# An antibody Fv against a DUF2924 domain

The target is a DUF2924 domain-containing protein from a Planctomycetota bacterium, possibly just one domain of it.

Target sequence: MATKKKSAGKRGRPTALTPGQVLERTFKGKALKLKVTEDGFVLDRKSYKSLTAAAKAATGYASISGTRFWMGNDAQGGAA

Starting Fv: VH: EVKLHQSGAELVNPGASVKISCKAPGYTFTYHWIEWVKQRPGHGLEWIGEILQKRTKKNYNEKFKDKATFTADTSSNTAYMQLSSLTSDDSAVYYCAKIPKMYWGQGTTVTVSS VL: DIELTQSPSSMYASLGERVTITCKASQDVGNMLNWFQQKPGKSPKTLIYHASKLADGVPSRFSGSGSGQDYSLIISSLEFEDMGIYYCLQDLMENQTFGGGTKLELK

The two are predicted to dock like this:
């Protein structure tokens, strides 16, 4: 079995996410849709390099955990 | 079921350091944040900080930045918190825990002698 | 940092009563709000995570509700073993914060 590794966990897309996937959540009554792309993420037609960058833009919180914000901190492989 | 096991109680002198261990299953240790929490006798819970070994990332509560240091040993699946320059205010039970669902260790009592 | 204010700080209740404990966040925490129970001499135990999700092994009399800045822990019918201290925690931010706790005592 080939070991397939994506080292996309630094500032980029976590390995549990695939391009084309949409992550949704509500914040302050506003529905937010984050689209996963090959090179990062798109929110409100703007590109971001990481989950945290998109979360900062969406909320204005400087110290937000983007992984927990977009993915709910559920126990998925790679704990993104 | 995730189980976290912490090192035993410590009785230490003021000014010394102590290092508390938290052993987790390799799966949990590698992929999840390990949280550190302080509870002084008769007080509530206080978040110290966290470590995510997979990404070599640590976050500290500002109050504890000069008090606590997190490390980890992947080969033994053990996270550590070192507390330095101990004073009586550091006498407490210290917990490790894992997010999400916050599975808790059994606690480590640190007593700083006066 | 996000402050969590729990109410009440302590209360007495009878067996079988419905108990509600609240946690108000200083800012919207996006349902990243968790509830723990701590019995005397024991480690905390997770009851509710992500505002409303019941943790494994926790009796169904416990539930969580709320959104935004206002969250509640509900015990539908109080039992003797429910005595203890209840804490909320937000983990939306990198710097996580606990509420001050609510001590629940039986009459």
């Amino acid at each position: 079995m080939a070991t397939k590794k994506k080292s996309a966990g630094k500032r980029g897309r976590p390995t549990a996410l695939t391009p084309g996937q949409v992550l949704e959540r509500t914040f302050k009554g506003k529905a937010l849709k984050l689209k996963v792309t090959e090179d990062g993420f798109v929110l409100d037609r703007k590109s971001y390099k990481s989950l945290t960058a998109a979360a900062k833009a969406a909320t204005g919180y400087a110290s937000i955990s983007g992984t927990r914000f977009w993915m709910g901190n559920d126990a998925q492989g790679g704990a993104a | 079921e995730v189980k976290l096991h912490q090192s035993g109680a410590e009785l230490v002198n003021p000014g010394a350091s102590v290092k508390i261990s938290c052993k987790a299953p390799g799966y949990t240790f590698t992929y999840h944040w390990i949280e550190w929490v302080k509870q002084r006798p008769g007080h509530g819970l206080e978040w110290i900080g966290e470590i995510l070994q997979k990404r070599t990332k640590k976050n500290y509560n500002e109050k504890f930045k000069d008090k606590a240091t997190f490390t980890a040993d992947t080969s033994s699946n053990t996270a550590y918190m070192q507390l330095s320059s101990l004073t009586s205010d550091d006498s407490a039970v210290y917990y490790c825990a894992k997010i999400p669902k916050m599975y808790w260790g059994q606690g480590t009592t640190v007593t700083v002698s006066s | 940092d996000i402050e969590l204010t729990q109410s009440p700080s302590s209360m007495y209740a009878s067996l079988g009563e419905r108990v509600t404990i609240t946690c108000k966040a200083s800012q919207d925490v996006g349902n990243m709000l968790n509830w723990f129970q701590q019995k005397p001499g024991k480690s905390p135990k997770t009851l509710i995570y992500h505002a409303s999700k019941l943790a494994d092994g926790v009796p169904s009399r416990f539930s969580g509700s709320g959104s935004g800045q206002d969250y509640s822990l509900i015990i539908s019918s109080l039992e003797f073993e429910d005595m203890g201290i209840y804490y909320c925690l937000q983990d939306l931010m990198e710097n996580q914060t606990f509420g001050g706790g609510t001590k629940l005592e039986l009459k």

The site spans a strand (R25 to F27), loop residues including K28, Y61 and S63 to S65, and helical residues T67 to F69 and N73. Heavy- and light-chain residues carry H: and L:, while target residues have no prefix. Numbering is sequential along each chain, not by an antibody scheme.

All structures and substitution effects here are computed, not measured. Each variant is compared with its parent, the best design so far.

## CDR-L3 and the surrounding loops

Q: How would you characterise the impact of L:E94Q on the bound state?

A: Its predicted stability is about the same, so the parent stays. This CDR-L3 residue keeps its backbone pairing with S63 and its packing on S65, though it no longer packs on S63. The negative charge appears dispensable.

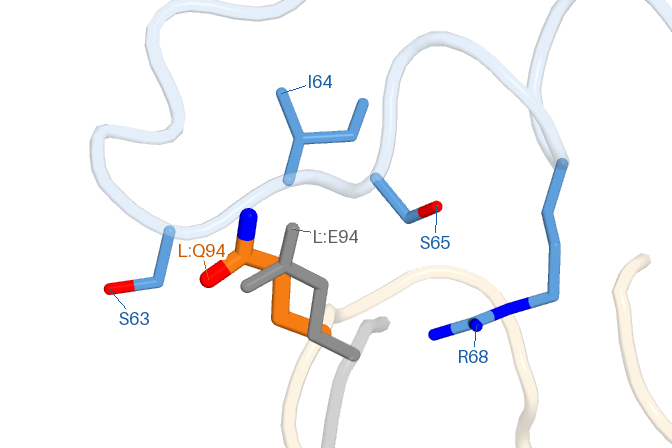
L:E94Q beside S63, I64, S65 and R68, with the old side chain gray, the new one orange and target residues blue. Only one of the repeated predictions is pictured each time, with dashes for its possible hydrogen bonds; only those that persist from model to model count as bonds in the text.

Q: What do H:Y31N, L:D28V and L:Q96Y do to affinity for the target?

A: They are predicted to reduce it sharply and are dropped. No reliable pose emerges. In the parent, H:Y31 and L:Q96 only graze the target, whereas L:D28 in CDR-L1 packs on F27 and K28 and makes a backbone hydrogen bond to Y61. Disturbing those contacts is a plausible cause, but the substitutions cannot be separated.

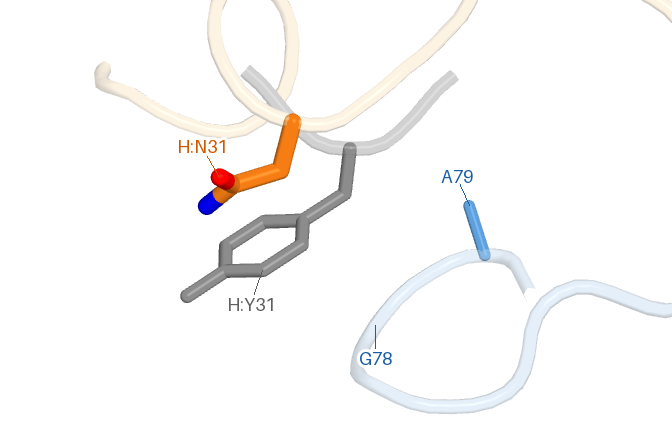
H:Y31N near G78 and A79, with the variant laid onto the earlier design's pose.

Q: Will H:W33Y let the binder engage the target more strongly?

A: Yes, more strongly in the prediction, and this becomes the parent. Both rings only brush R68 from CDR-H1, so the contacts do not explain the gain. The pose shifts, perhaps because the smaller ring lets the Fv settle differently.

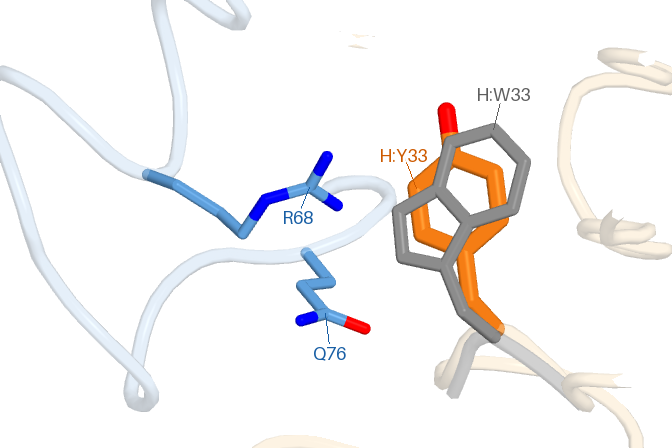
H:W33Y with R68 and Q76.

## CDR-L1 and the neighbours of R68

Q: Predict the outcome of H:Y31D, H:Y33H and L:G30R on complex formation.

A: It is predicted to be strongly disfavoured, with no dependable pose, and the parent stays. Both heavy-chain tyrosines make only glancing contact in the parent, but L:G30 forms a backbone hydrogen bond to R25. An arginine there could crowd the strand and repel R25, although it is not tested alone.

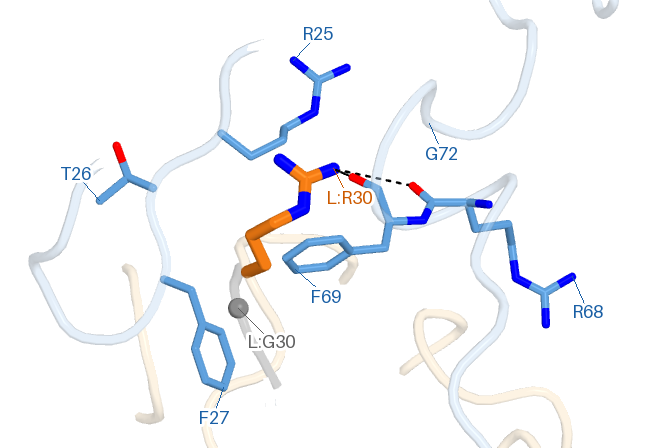
L:G30R with R25, T26, F27, R68, F69 and G72.

Q: Do L:H50F and L:D91S impair binding?

A: No, they improve predicted binding, and both are carried forward. In CDR-L2, L:H50 packs on G72 and N73, whereas phenylalanine just skims N73. L:S91 keeps the backbone hydrogen bond to R68 but loses the aspartate's packing on it. Thinner contacts do not explain the gain, though burying less polar material may help. Neither substitution can be credited alone.

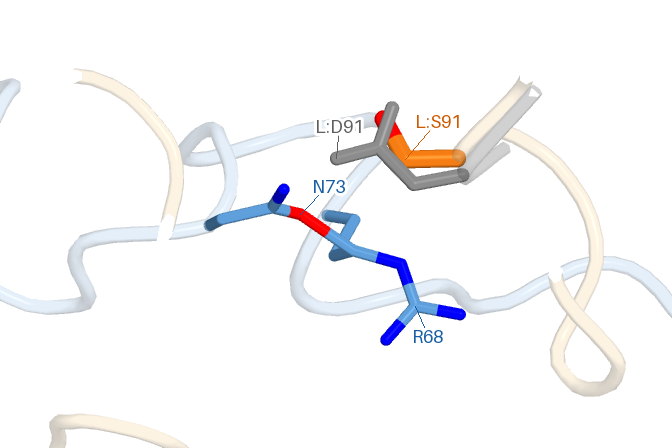
L:D91S with R68 and N73.

Q: How do H:K98H, L:G30W and L:M32L affect the bound state?

A: The model finds it heavily destabilised, so they are discarded. H:98 has no stable target contact either way. L:W30 keeps the bond to R25 and packs on target residues R25, F27, L32, T59 and F69, while L:L32 retains R68 but loses R25.

The pose moves. H:Y27 and H:Y31 gain bonds to Q76 and G77, but L:D28 leaves K28, L:M93 leaves I64 and L:E94 loses a backbone bond to R68. The bulky tryptophan may make its contacts at the expense of the overall fit.

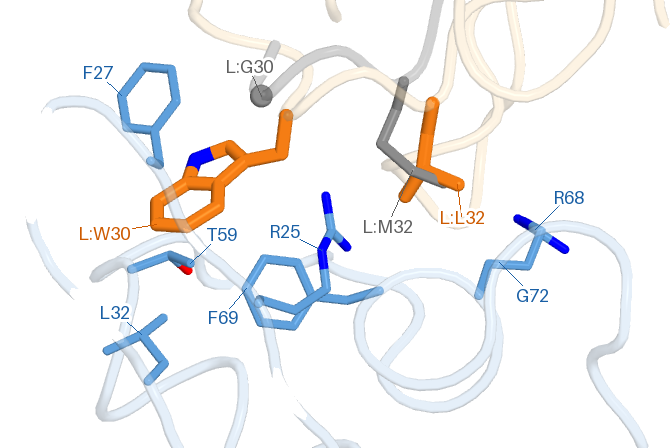
L:G30W and L:M32L with target residues R25, F27, L32, T59, R68, F69 and G72.

## The Y61, I64 and F69 patch and CDR-H3

Q: What does L:L92Y do to affinity?

A: Predicted affinity falls steeply, no trustworthy pose is found, and the parent stays. L:L92 packs on Y61, I64 and F69 while its backbone pairs with S65. This hydrophobic patch probably cannot seat a long, rigid ring with a polar tip as it seats leucine.

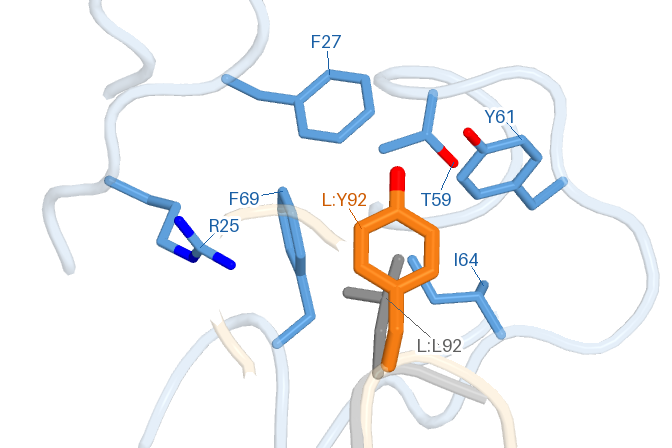
L:L92Y laid onto the earlier design's pose, with R25, F27, T59, Y61, I64 and F69.

Q: Will L:N34L, L:L92K and L:Q96L let the binder engage more strongly?

A: No, much less strongly by prediction, and none is kept. L:34 makes no steady contact, and L:96 packs on R68 before and after. L:K92 keeps Y61, I64 and S65 and bonds to the S63 backbone, but loses F69.

In the shifted pose, H:I99 reaches R68, L:Q27 leaves Y61, and L:D28 trades F27 and K28 for more contact with Y61. A charge in the hydrophobic patch is a likely culprit, though not an isolated one.

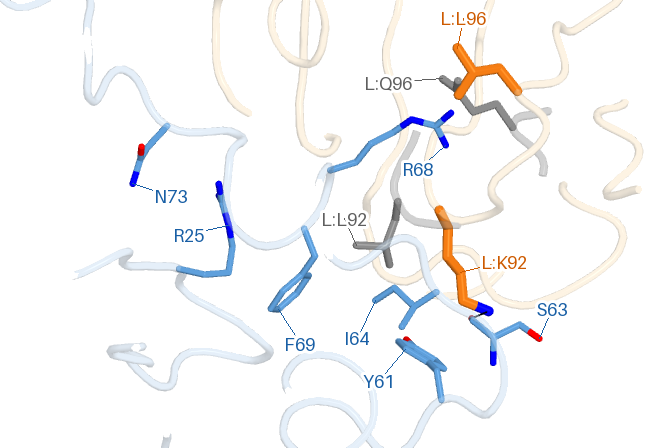
L:L92K and L:Q96L with R25, Y61, S63, I64, R68, F69 and N73.

Q: What outcome would you predict for H:I99T on complex formation?

A: It is predicted to be disfavoured, so isoleucine stays. In this parent, H:I99 in CDR-H3 has no persistent target contact. Threonine packs on Q76, but the pose shifts and L:E94 loses its backbone bond to R68. Isoleucine may help indirectly by supporting the binding orientation.

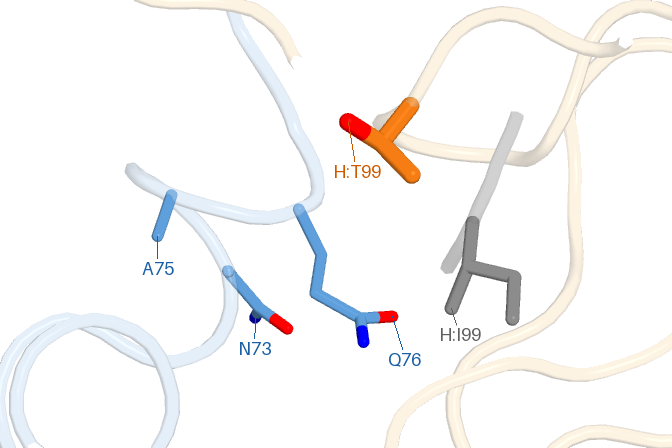
H:I99T with N73, A75 and Q76.

## CDR-L3 along the Y61 to S65 loop

Q: Does L:M93V impair binding?

A: Yes, predicted binding is severely impaired, with no credible pose, and the parent stays. L:M93 packs on Y61 and I64 and makes a backbone hydrogen bond to R68. Valine is shorter and branches right beside the backbone, which may disturb the loop's fit.

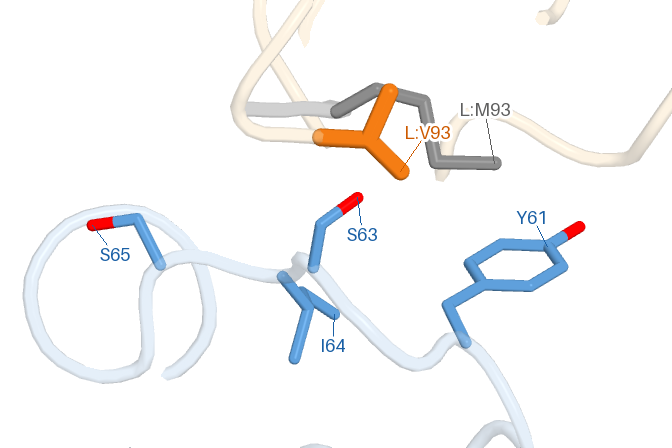
L:M93V with Y61, S63, I64 and S65.

Q: What is the impact of H:K98Y, L:N34L and L:M93I on the bound state?

A: It is greatly destabilised in the model, and the variant is set aside. H:98 still has no steady contact, and L:L34 merely grazes N73. L:I93 packs on Y61, S63 and I64 but loses the bond to R68. As the pose shifts, L:L92 and L:E94 lose S65, and L:E94 also loses R68. Isoleucine shares valine's β-branch, so that shape is suspect despite the accompanying substitutions.

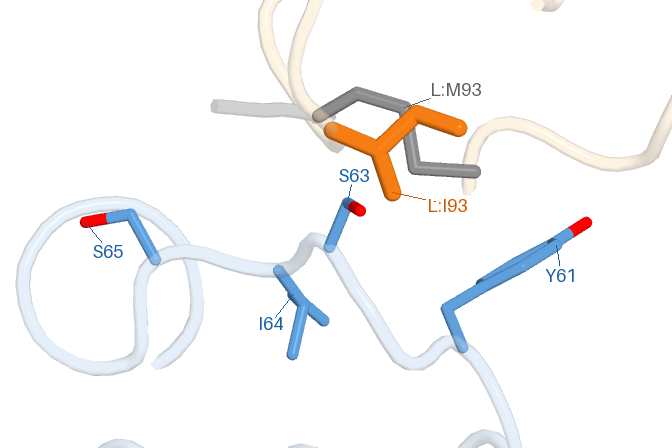
L:M93I with Y61, S63, I64 and S65.

Q: What do L:G30A, L:L92I and L:Q96I do to affinity?

A: They raise predicted affinity, and the variant becomes the parent. Each keeps its contacts: L:A30 with R25, L:I92 with Y61, I64, F69 and S65, and L:I96 with R68. The pose adjusts, bringing L:M32 onto F69 and L:M93 onto S63. Modest nonpolar changes seem to refine the fit, although the credit belongs to the set.

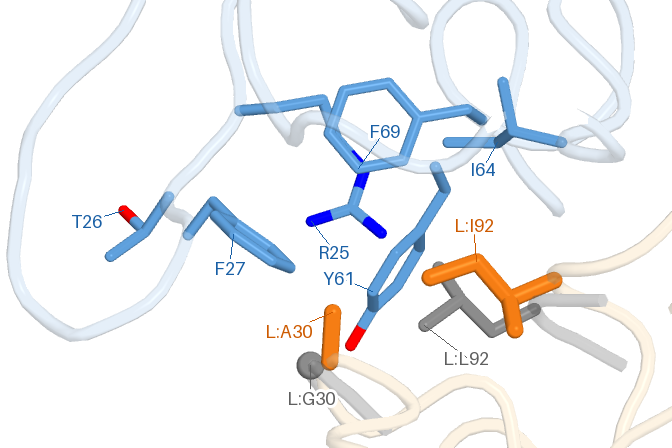
L:L92I and L:G30A with R25, T26, F27, Y61, I64 and F69.

Q: Will L:M93Y make the binder engage more strongly?

A: No, the prediction is for far weaker engagement, so methionine stays. Tyrosine keeps Y61 and the bond to R68 but loses S63. L:A30 gains F27 and L:E94 gains S63, yet L:D28 loses F27, K28 and Y61. Accommodating tyrosine apparently unseats part of CDR-L1.

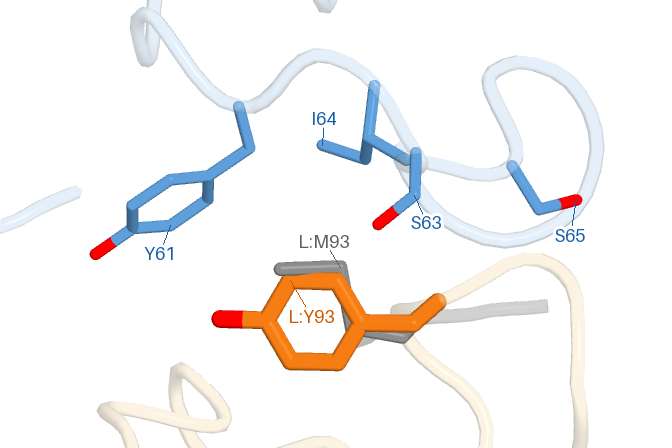
L:M93Y with Y61, S63, I64 and S65.

## CDR-L2 and the heavy-chain loops

Q: Predict the effect of H:Y31F, H:R55Y and L:F50W on complex formation.

A: They are predicted to leave it essentially unaffected, and the parent stays. H:F31 picks up a faint contact with Q76. H:Y55 in CDR-H2 packs on P14, where arginine only brushes R13 and P14. L:F50 rests on R25 in this parent, and tryptophan adds G72 and N73. Extra packing at these edges seems to bring little.

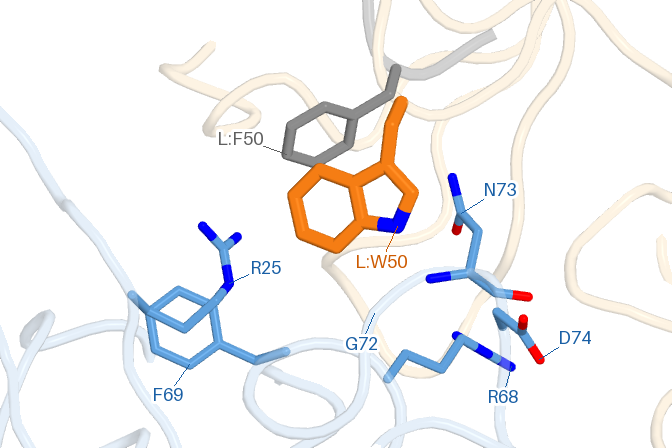
L:F50W with R25, R68, F69, G72, N73 and D74.

Q: Do L:F50L and L:E94M impair binding?

A: No, predicted binding is left intact, but without a gain neither is adopted. L:L50 packs on N73 instead of R25. L:M94 preserves the backbone bonds to S63 and R68 and the packing on S65. As with L:E94Q, the main chain seems to matter more than the charge.

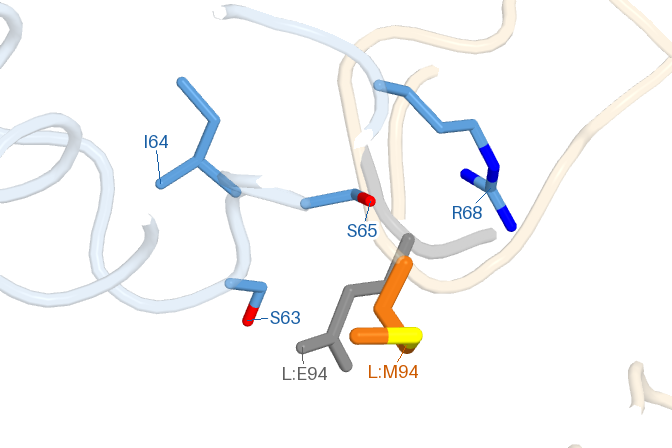
L:E94M with S63, I64, S65 and R68.

Q: How would you characterise the bound state after H:E50W, L:M32D and L:F50T?

A: It is predicted to be far less stable, and the parent stays. H:E50 in CDR-H2 forms a salt bridge with R68, which tryptophan hardly contacts. L:D32 gives up methionine's packing on R68 and F69 for a salt bridge with R25. L:T50 moves from R25 to N73, and H:Y33 gains a hydrogen bond to T67. The new polar contacts probably cannot repay the losses around R68.

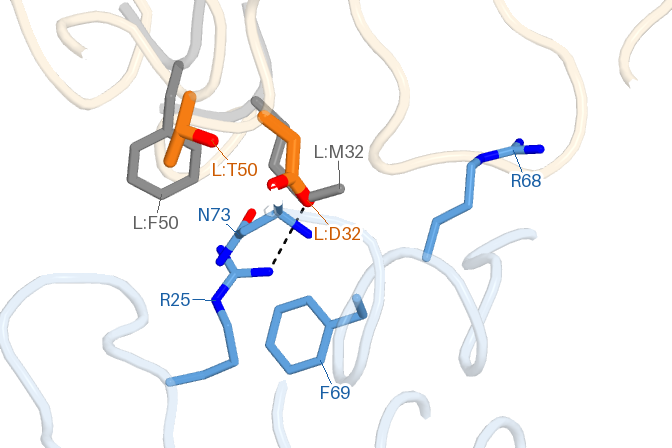
L:M32D and L:F50T with R25, R68, F69 and N73.

## CDR-L3 and its heavy-chain neighbours

Q: What do H:Y31K and L:M93F do to affinity?

A: They leave predicted affinity about where it is and are not carried forward. H:K31 just grazes Q76. L:F93 matches methionine's contacts with Y61, S63 and R68, while packing on F27 passes from L:D28 to L:A30. A ring can apparently fit at L:93, which suggests that tyrosine's difficulty lies in its hydroxyl.

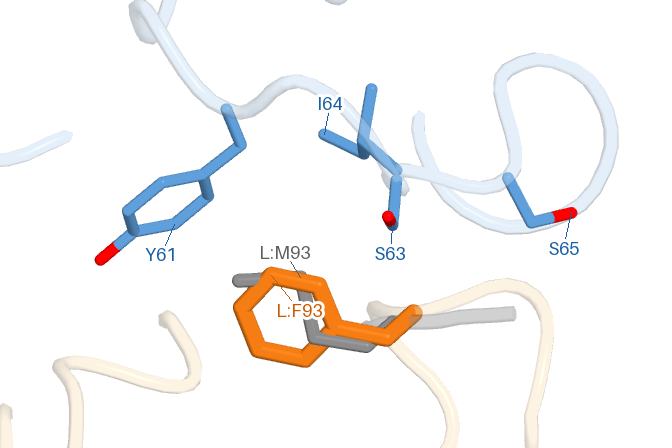
L:M93F with Y61, S63, I64 and S65.

Q: Will H:E50I, H:R55T and L:I92Y let the binder engage more strongly?

A: No, far less strongly in the model, and the parent stays. H:I50 loses the R68 salt bridge, and H:T55 has no steady contact. L:Y92 keeps Y61, I64 and S65 and adds packing and a hydrogen bond at S63 but, like lysine, misses F69.

The pose shifts, with H:P100 reaching R68, H:K101 reaching G72 and N73, and L:D28 losing F27, K28 and Y61. Tyrosine at L:92 is already costly alone, so the lost salt bridge cannot take all the blame.

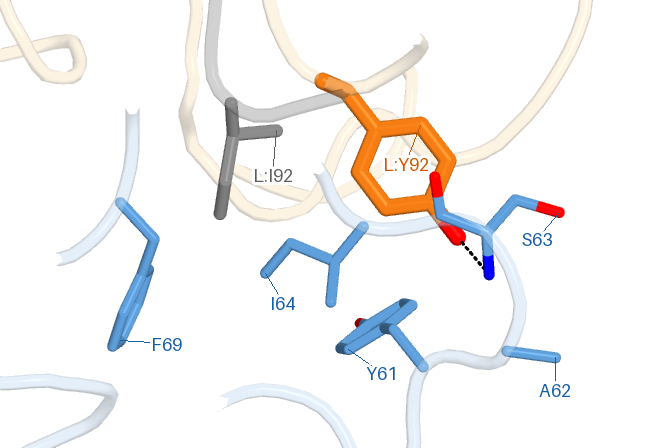
L:I92Y with Y61, A62, S63, I64 and F69.

## What the target wants from a binder

The best design carries H:W33Y, L:G30A, L:H50F, L:D91S, L:L92I and L:Q96I. It is predicted to bind far better than the start, with a confidently modelled interface.

Final Fv: VH: EVKLHQSGAELVNPGASVKISCKAPGYTFTYHYIEWVKQRPGHGLEWIGEILQKRTKKNYNEKFKDKATFTADTSSNTAYMQLSSLTSDDSAVYYCAKIPKMYWGQGTTVTVSS VL: DIELTQSPSSMYASLGERVTITCKASQDVANMLNWFQQKPGKSPKTLIYFASKLADGVPSRFSGSGSGQDYSLIISSLEFEDMGIYYCLQSIMENITFGGGTKLELK

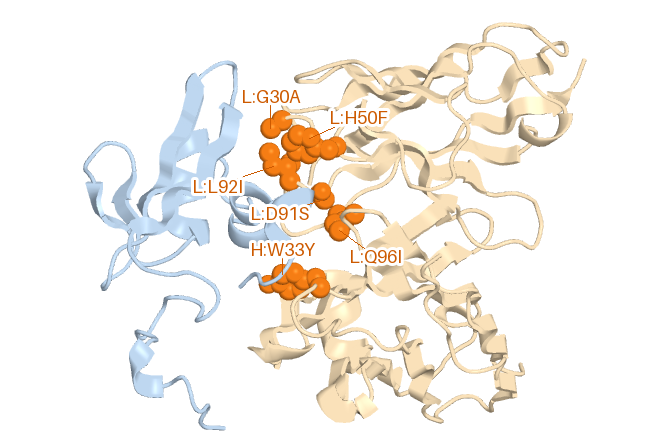
The whole final complex, with the target pale blue, the binder pale orange and side chains that differ from the start as orange spheres.

The predictions favor an interface carried mainly by CDR-L3 and CDR-L1. L:92 is best as isoleucine or leucine, packed on Y61, I64 and F69 with its backbone paired to S65. L:93 suits methionine or phenylalanine against Y61 and S63. L:94 contributes backbone bonds and accepts glutamate, glutamine or methionine.

Around R68, the favored arrangement combines the H:E50 salt bridge, packing from L:M32 and L:I96, and backbone bonds from L:S91, L:M93 and L:E94. Nearby, H:Y33 packs on T67 and is preferred to tryptophan. On the strand side, the predictions favor L:D28 against F27 and K28, and a small residue at L:30. L:50 accepts several hydrophobic side chains, while H:31 and H:55 appear tolerant.

The clearest things to avoid are tyrosine at L:92, valine or tyrosine at L:93 and, less severely, threonine at H:99. Bulk at L:30, lysine at L:92, isoleucine at L:93, aspartate at L:32 and replacement of H:E50 or L:D28 also look unfavorable, though they are seen only in combinations. Overall, the predictions favor preserving the light chain's close fit over adding contacts at the rim.